A leucine in a β-strand of TusB, a sulfur-relay protein from Enterobacterales, marks the site addressed here by a 114-residue nanobody. Binding outcomes and structures alike are computational predictions, with no measurements behind them. Each chain is numbered sequentially, without an antibody numbering scheme.

Target sequence: MLHTLRHSPFQCDFSALLRMLGPDDDLLMLEDGVIAALSATESLRALQASGAALFALGDDLVARGLSRYIPVEIRLVDYNGFVALAVKNPQQMVW

Starting nanobody: QVQLVESGGGLVQVGGSLRLSCVVSGSISNIFGIGWYRQAPGKRREMVADIFSSGYTDYAGSVKGRFTISRDNAKKTSYLQMNNVKPEDTGVYYCRLFSDDIYWGQGTQVTVSS

In silico complex, binder last:
């Protein structure tokens, strides 16, 4: 399943997202959701523990001045990569 | 197959300079940027410098003003110019592609000696 996180972990039900994520899922963080992907954060540790493949929209990180905090475990995609994730996953959940 | 090959590592004296290169080969359609990371023994791999396809660059605070990242798009190569090196710069230096998958080079050792 593809999960898309558009909101900061402080502005959504992040605990519910963590309960839903599993090893066969893809998570794409975009817009303010890229805040969950930052190095040395509790949110990133929790996401890594889920076993899901973790992606972030690179333009949203750069636009927010967060490029320095991109962790080694995060894949970066552009909009074409977002489309590819959506095609790969028949079901999608938005956060 | 995408490959990243670092070169230019070696022994350098404190206050000296070294230039690292990362050559990207193979076919890849979605390169968002290139980053340099380093790992000292017993420590986690840390960000050193990034350069994005837009030309935007960023640096770790510990290297700012001493290191310069650049690229040559025609050669598919990123460079890390290391000036005024310090003992804490010792480690294995890796290049990474920012892309839809995890791509790392094999690393090149940099050793700063007094």
């Amino acid at each position: 399943m593809l999960h898309t996180l558009r909101h900061s972990p402080f502005q959504c039900d992040f605990s519910a997202l963590l309960r839903m994520l599993g090893p066969d899922d893809d998570l794409l963080m975009l817009e303010d959701g890229v805040i969950a992907a930052l190095s040395a954060t509790e949110s990133l540790r929790a996401l890594q523990a889920s076993g899901a493949a973790l992606f972030a929209l690179g333009d949203d990180l750069v636009a927010r001045g967060l490029s320095r905090y991109i962790p080694v475990e995060i894949r970066l995609v552009d909009y074409n990569g977002f489309v590819a994730l959506a095609v790969k996953n028949p079901q999608q959940m938005v956060w | 197959q995408v490959q990243l090959v670092e070169s230019g590592g070696g022994l350098v004296q404190v206050g000296g300079s070294l230039r690292l290169s990362c050559v990207v080969s193979g076919s890849i359609s979605n390169i968002f940027g290139i980053g340099w990371y380093r790992q000292a023994p017993g420590k986690r791999r840390e960000m050193v410098a990034d350069i994005f396809s837009s030309g935007y660059t960023d640096y770790a605070g510990s290297v700012k003003g001493r290191f310069t990242i650049s690229r040559d798009n025609a050669k598919k190569t990123s460079y890390l110019q290391m000036n005024n090196v310090k003992p804490e710069d010792t480690g294995v230096y890796y290049c990474r592609l920012f892309s839809d998958d995890i791509y790392w080079g094999q690393g090149t050792q940099v050793t700063v000696s007094s």

That leucine is L76, in the strand R75–V77, which follows the loop P71–I74. Helices supply V62, S67 and R68 on one side and N80, G81, A84 and L85 on the other. The starting nanobody pairs its CDR3 backbone with L76, reaches R68 through CDR2 and rests framework residues against V72.

The first candidate carries F32L in CDR1 and is expected to reduce affinity. The nanobody's F32 lies against target G58, D59, V62 and L76, whereas the leucine variant cannot be placed reliably, which leaves the cause unclear. The starting design is kept.

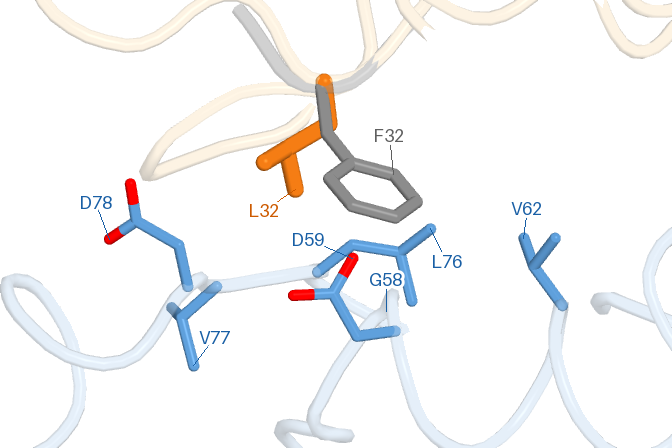
F32L is overlaid on the earlier pose near target G58, D59, V62 and L76, with the old side chain gray, the new one orange and target residues blue. These views use one predicted model apiece and draw its polar contacts as dashes; the text goes by what most predictions agree on, which may be fewer bonds.

D100L, in CDR3, is expected to enhance affinity greatly. The aspartate contributes a main-chain hydrogen bond with target L76. The leucine bonds through the backbone to R75 and adds side-chain contact with L85, while the nanobody's D101 loses its salt bridge to R75. A nonpolar group probably suits this surface better than a carboxylate, which is costly to strip of water. CDR1 and CDR2 also change partners, suggesting a shifted pose. This candidate becomes the best design so far.

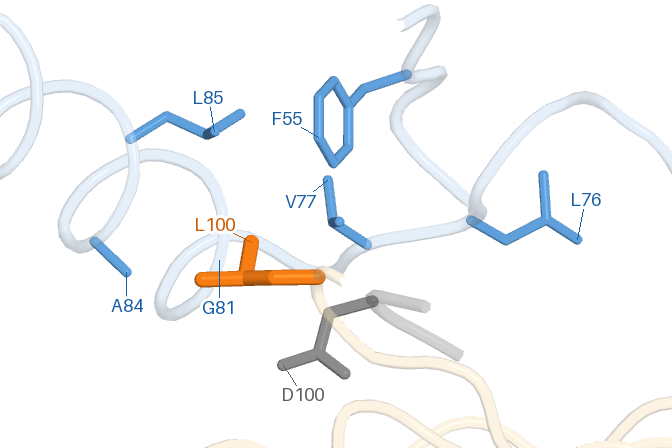
D100L is shown with target F55, V77, A84 and L85.

Substituting F52P in CDR2 is expected to hurt considerably. The phenylalanine covers target G58, V62 and L76, and with proline no dependable complex emerges. Proline removes a broad hydrophobic face and constrains the backbone, and either could be responsible.

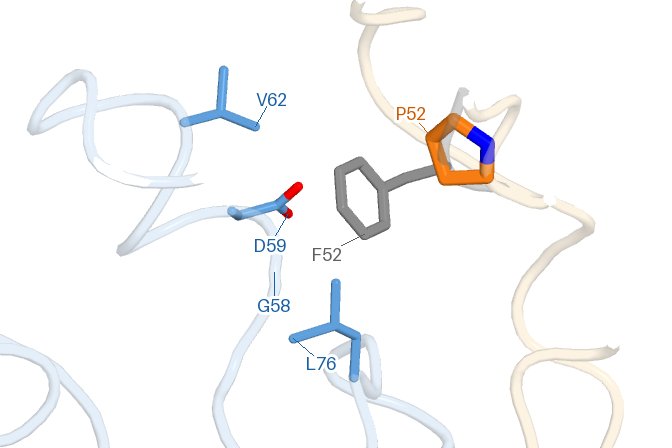
F52P is shown with target G58, D59, V62 and L76.

With F32H, predicted affinity is essentially unchanged. In the current pose F32 touches target V77, D78, N80 and G81, and histidine keeps all but N80. Elsewhere, the nanobody's S53 gains a hydrogen bond to D78 and its L100 reaches F55. This partly polar patch seems to accept either ring, and the substitution is not adopted.

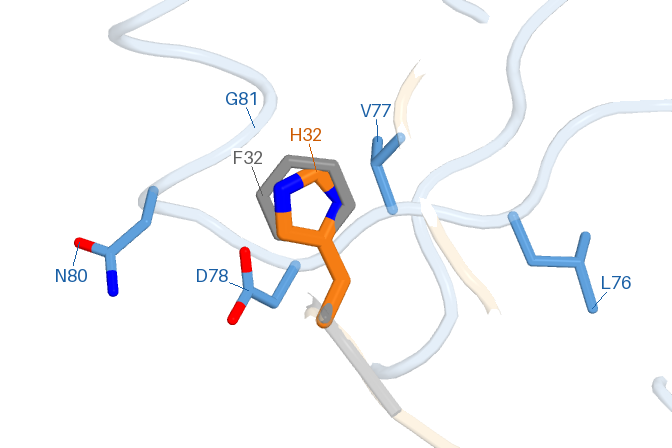
F32H is shown with target V77, D78, N80 and G81.

The candidate bearing L100Y is expected to bind more weakly. Tyrosine retains the leucine's contacts with target R75 and L85, reaches F55 and hydrogen-bonds to the backbone of A84, but the nanobody's F52 parts from V62. The added contacts bring no net benefit, possibly because a hydroxyl is awkward to accommodate on this largely nonpolar surface.

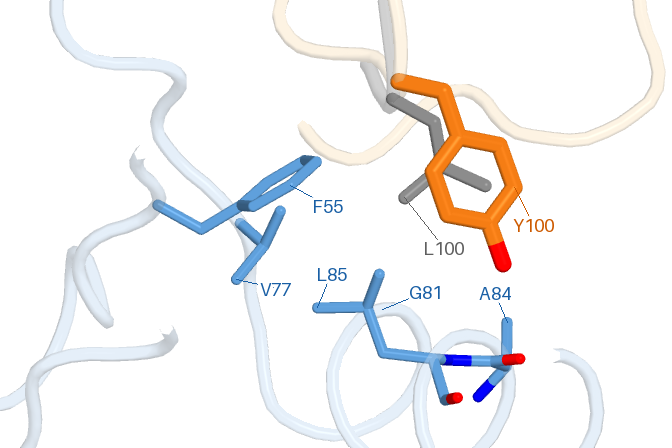
L100Y is shown with target F55, A84 and L85.

Y56E in CDR2, combined with R96I in CDR3, is expected to reduce affinity sharply. Beforehand, Y56 rests on target D59, and R96 hydrogen-bonds to the backbone of V72 and I74. Afterwards, the placement of the nanobody is uncertain. Glutamate could be repelled by D59, and isoleucine has no side-chain donors for backbone carbonyls, but the two effects cannot be separated.

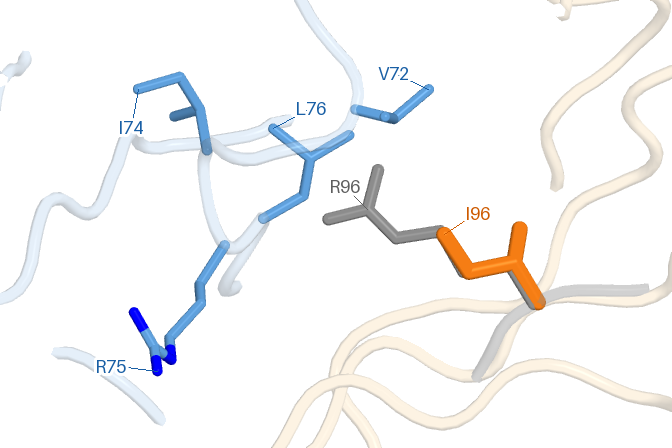
R96I is overlaid on the earlier pose near target V72, I74, R75 and L76.

L100F is expected to make little difference. Phenylalanine preserves the contacts with target R75 and L85 and extends to F55 and A84. Meanwhile the nanobody's F32 trades D78 for A84, M47 leaves R68, and F52 leaves V62, so gains and losses may cancel. Because tyrosine also loses the V62 contact yet fares worse, its hydroxyl is the likelier liability. Leucine stays.

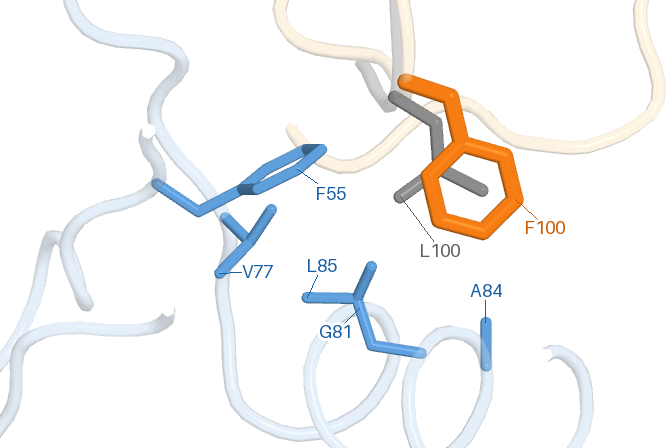
L100F is shown with target F55, A84 and L85.

Pairing D58S in CDR2 with S99Y in CDR3 is expected to hurt badly. The nanobody's D58 hydrogen-bonds to target S67, while S99 only grazes R75, L76 and V77. The double variant has no trustworthy pose. A shorter, uncharged residue at 58 may miss its partner, or tyrosine may fit poorly at 99, and neither is tested alone.

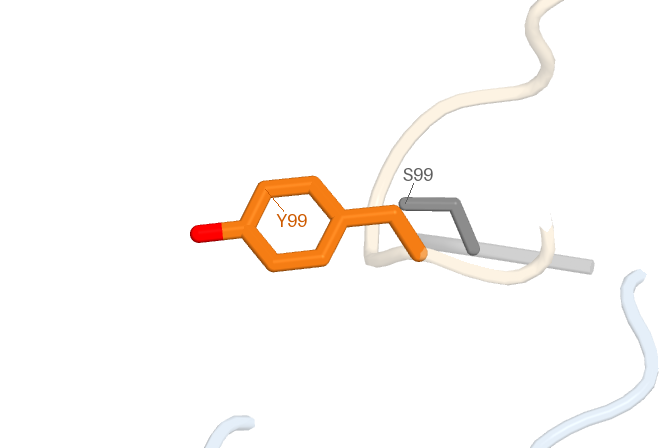
S99Y is shown with no target residue near enough to be drawn.

Together, F32V in CDR1 and I102W in CDR3 are expected to help. Valine keeps target V77 and D78 but gives up N80 and G81. Tryptophan spreads across V72, E73 and R75, where isoleucine touches only R75. The nanobody's D58 also gains a hydrogen bond to the backbone of R68, and L100 meets F55. A broad indole suits the aliphatic stems of glutamate and arginine, although the gain cannot be assigned to either substitution. Both enter the best design so far.

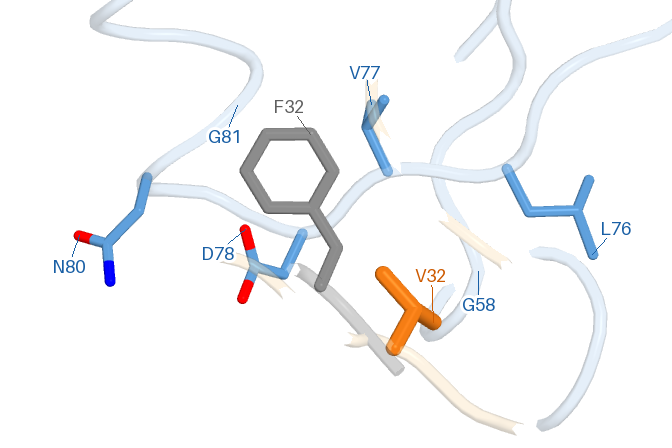
F32V is shown with target V77, D78, N80 and G81.

A large drop in affinity is expected from Y56M with W102Y. Methionine touches target V62, as tyrosine does. Y102 keeps E73 and R75 and hydrogen-bonds to the E73 backbone, but no longer reaches V72. The nanobody's R96 picks up V72, while F52 loses L76. Weaker coverage of these hydrophobic residues may contribute, though this candidate alone cannot apportion the loss.

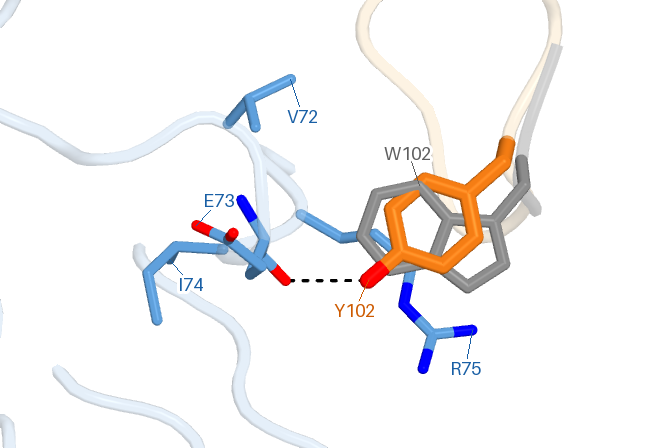
W102Y is shown with target V72, E73 and R75.

S99V is expected to weaken binding markedly. In the best design so far, S99 forms a main-chain hydrogen bond with target L76, and the valine variant yields no reliable arrangement. Valine could in principle make the same bond, so the contacts do not explain the result. Branching close to the backbone might disturb this part of CDR3.

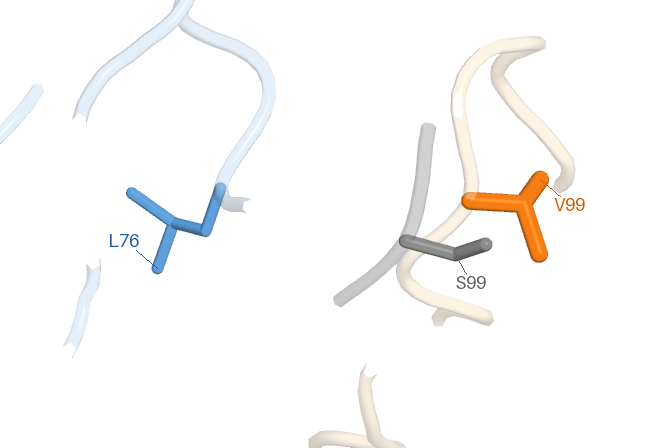
S99V is shown with target L76.

Introducing Y56Q is expected to hurt. Both side chains touch target V62, and the only other difference is an added contact between the nanobody's R96 and V72. The contacts offer no clear cause, but a flat ring may cover valine better than a flexible side chain does.

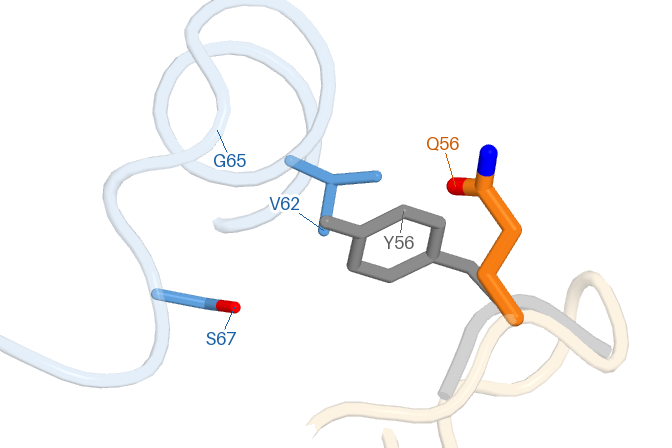
Y56Q is shown with target V62, G65 and S67.

The candidate combining D58N and L100D is expected to lose much of its affinity. The nanobody's D58 hydrogen-bonds to target S67 and the R68 backbone and forms a salt bridge with R68. L100 lies against F55, V77, G81 and L85 and bonds to R75. The variant cannot be positioned with confidence. Returning a charge to the nonpolar patch plausibly undoes the earlier gain, and asparagine cannot form the salt bridge, but their shares are unknown.

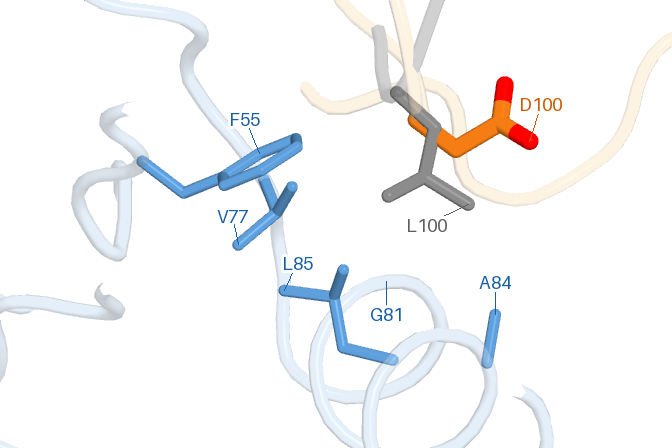
L100D is shown with target F55, V77, G81 and L85.

On its own, W102Y is expected to reduce affinity. Tyrosine again retains target E73 and R75, adds a hydrogen bond to the E73 backbone and relinquishes V72. The nanobody's R96 gains V72, and D58 loses its bond to the R68 backbone. The larger indole appears to be worth more than the new hydrogen bond. The loss is smaller than with Y56M included, which suggests that methionine at 56 carries its own cost.

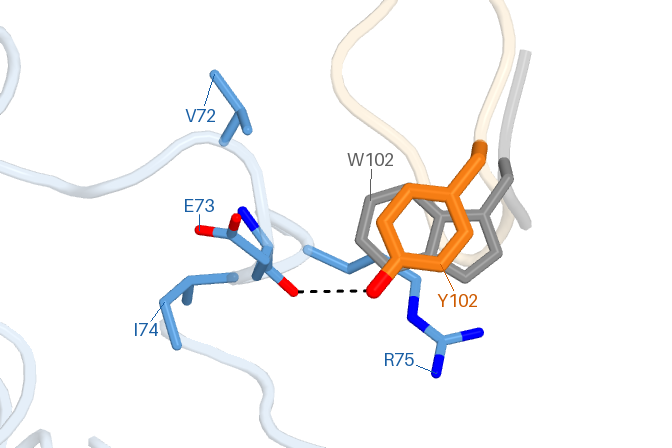
W102Y is shown with target V72, E73 and R75.

S99H is expected to enhance affinity. Histidine keeps the serine's main-chain bond with target L76, and the differences lie elsewhere. In CDR1, N30 now touches and hydrogen-bonds to N80, and V32 reaches L76, while L100 in CDR3 loses G81. The benefit therefore seems indirect, perhaps a small adjustment of the loops. It also shows that size alone is unlikely to explain the valine result. The best design so far now includes H99.

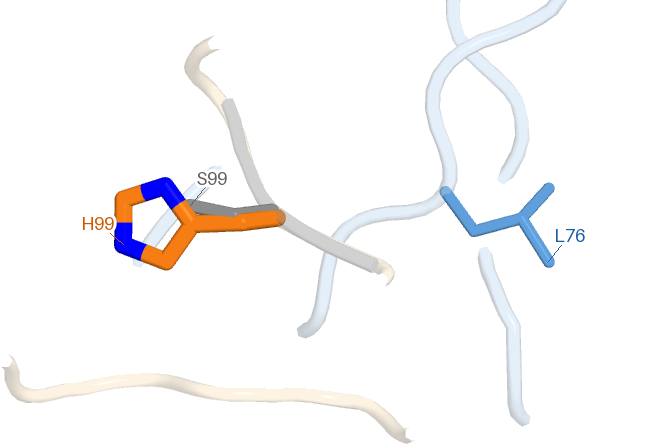
S99H is shown with target L76.

F98L, in CDR3, is expected to leave affinity about the same. Either side chain rests on target L76. The nanobody's L100 gains a main-chain bond with L76 but loses V77, and N30 loses its hydrogen bond to N80. Hydrophobic contact seems sufficient here, with or without a ring, and F98 is retained.

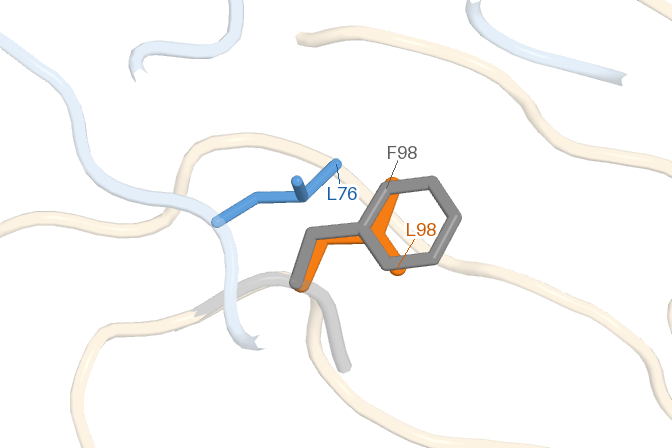
F98L is shown with target L76.

The best design overall carries F32V, S99H, D100L and I102W. Its interface is predicted with confidence, and it is expected to bind far more strongly than the starting nanobody.

Final nanobody: QVQLVESGGGLVQVGGSLRLSCVVSGSISNIVGIGWYRQAPGKRREMVADIFSSGYTDYAGSVKGRFTISRDNAKKTSYLQMNNVKPEDTGVYYCRLFHLDWYWGQGTQVTVSS

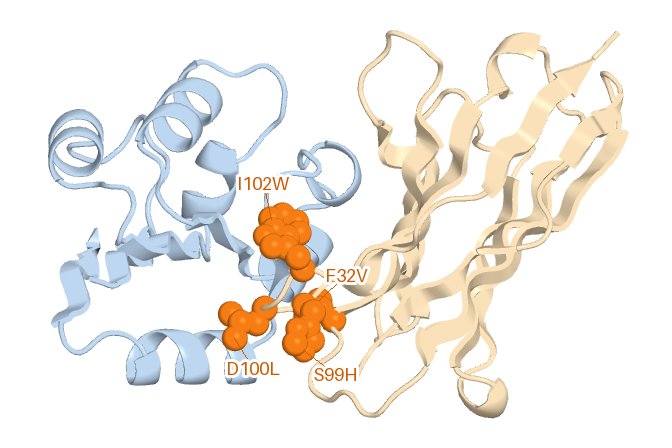
The final complex is shown with the target pale blue, the nanobody pale orange and the side chains that differ from the start as orange spheres.

The predictions favor a binder that pairs its CDR3 backbone with target R75 and L76 and covers the nonpolar surfaces on either side. The clearest preference is at nanobody position 100, where leucine or phenylalanine suits the patch around target F55 and L85, tyrosine does less well and aspartate is strongly disfavored. Tryptophan is preferred to tyrosine at 102, alongside target E73 and R75. Position 99 favors histidine over serine, with valine best avoided.

Around target V62 and L76, the predictions favor keeping the nanobody's aromatic F52 and Y56 and a hydrophobic residue at 98, and avoiding proline at 52 and glutamine at 56. Position 32 accommodates phenylalanine, histidine or valine, although leucine is disfavored in the starting design. The nanobody's D58, facing target S67 and R68, and its R96, bonding to the backbone of V72 and I74, appear worth preserving, though each is replaced only in combination with another substitution. An extra hydrogen bond is not, by itself, a reason to expect tighter binding to this site.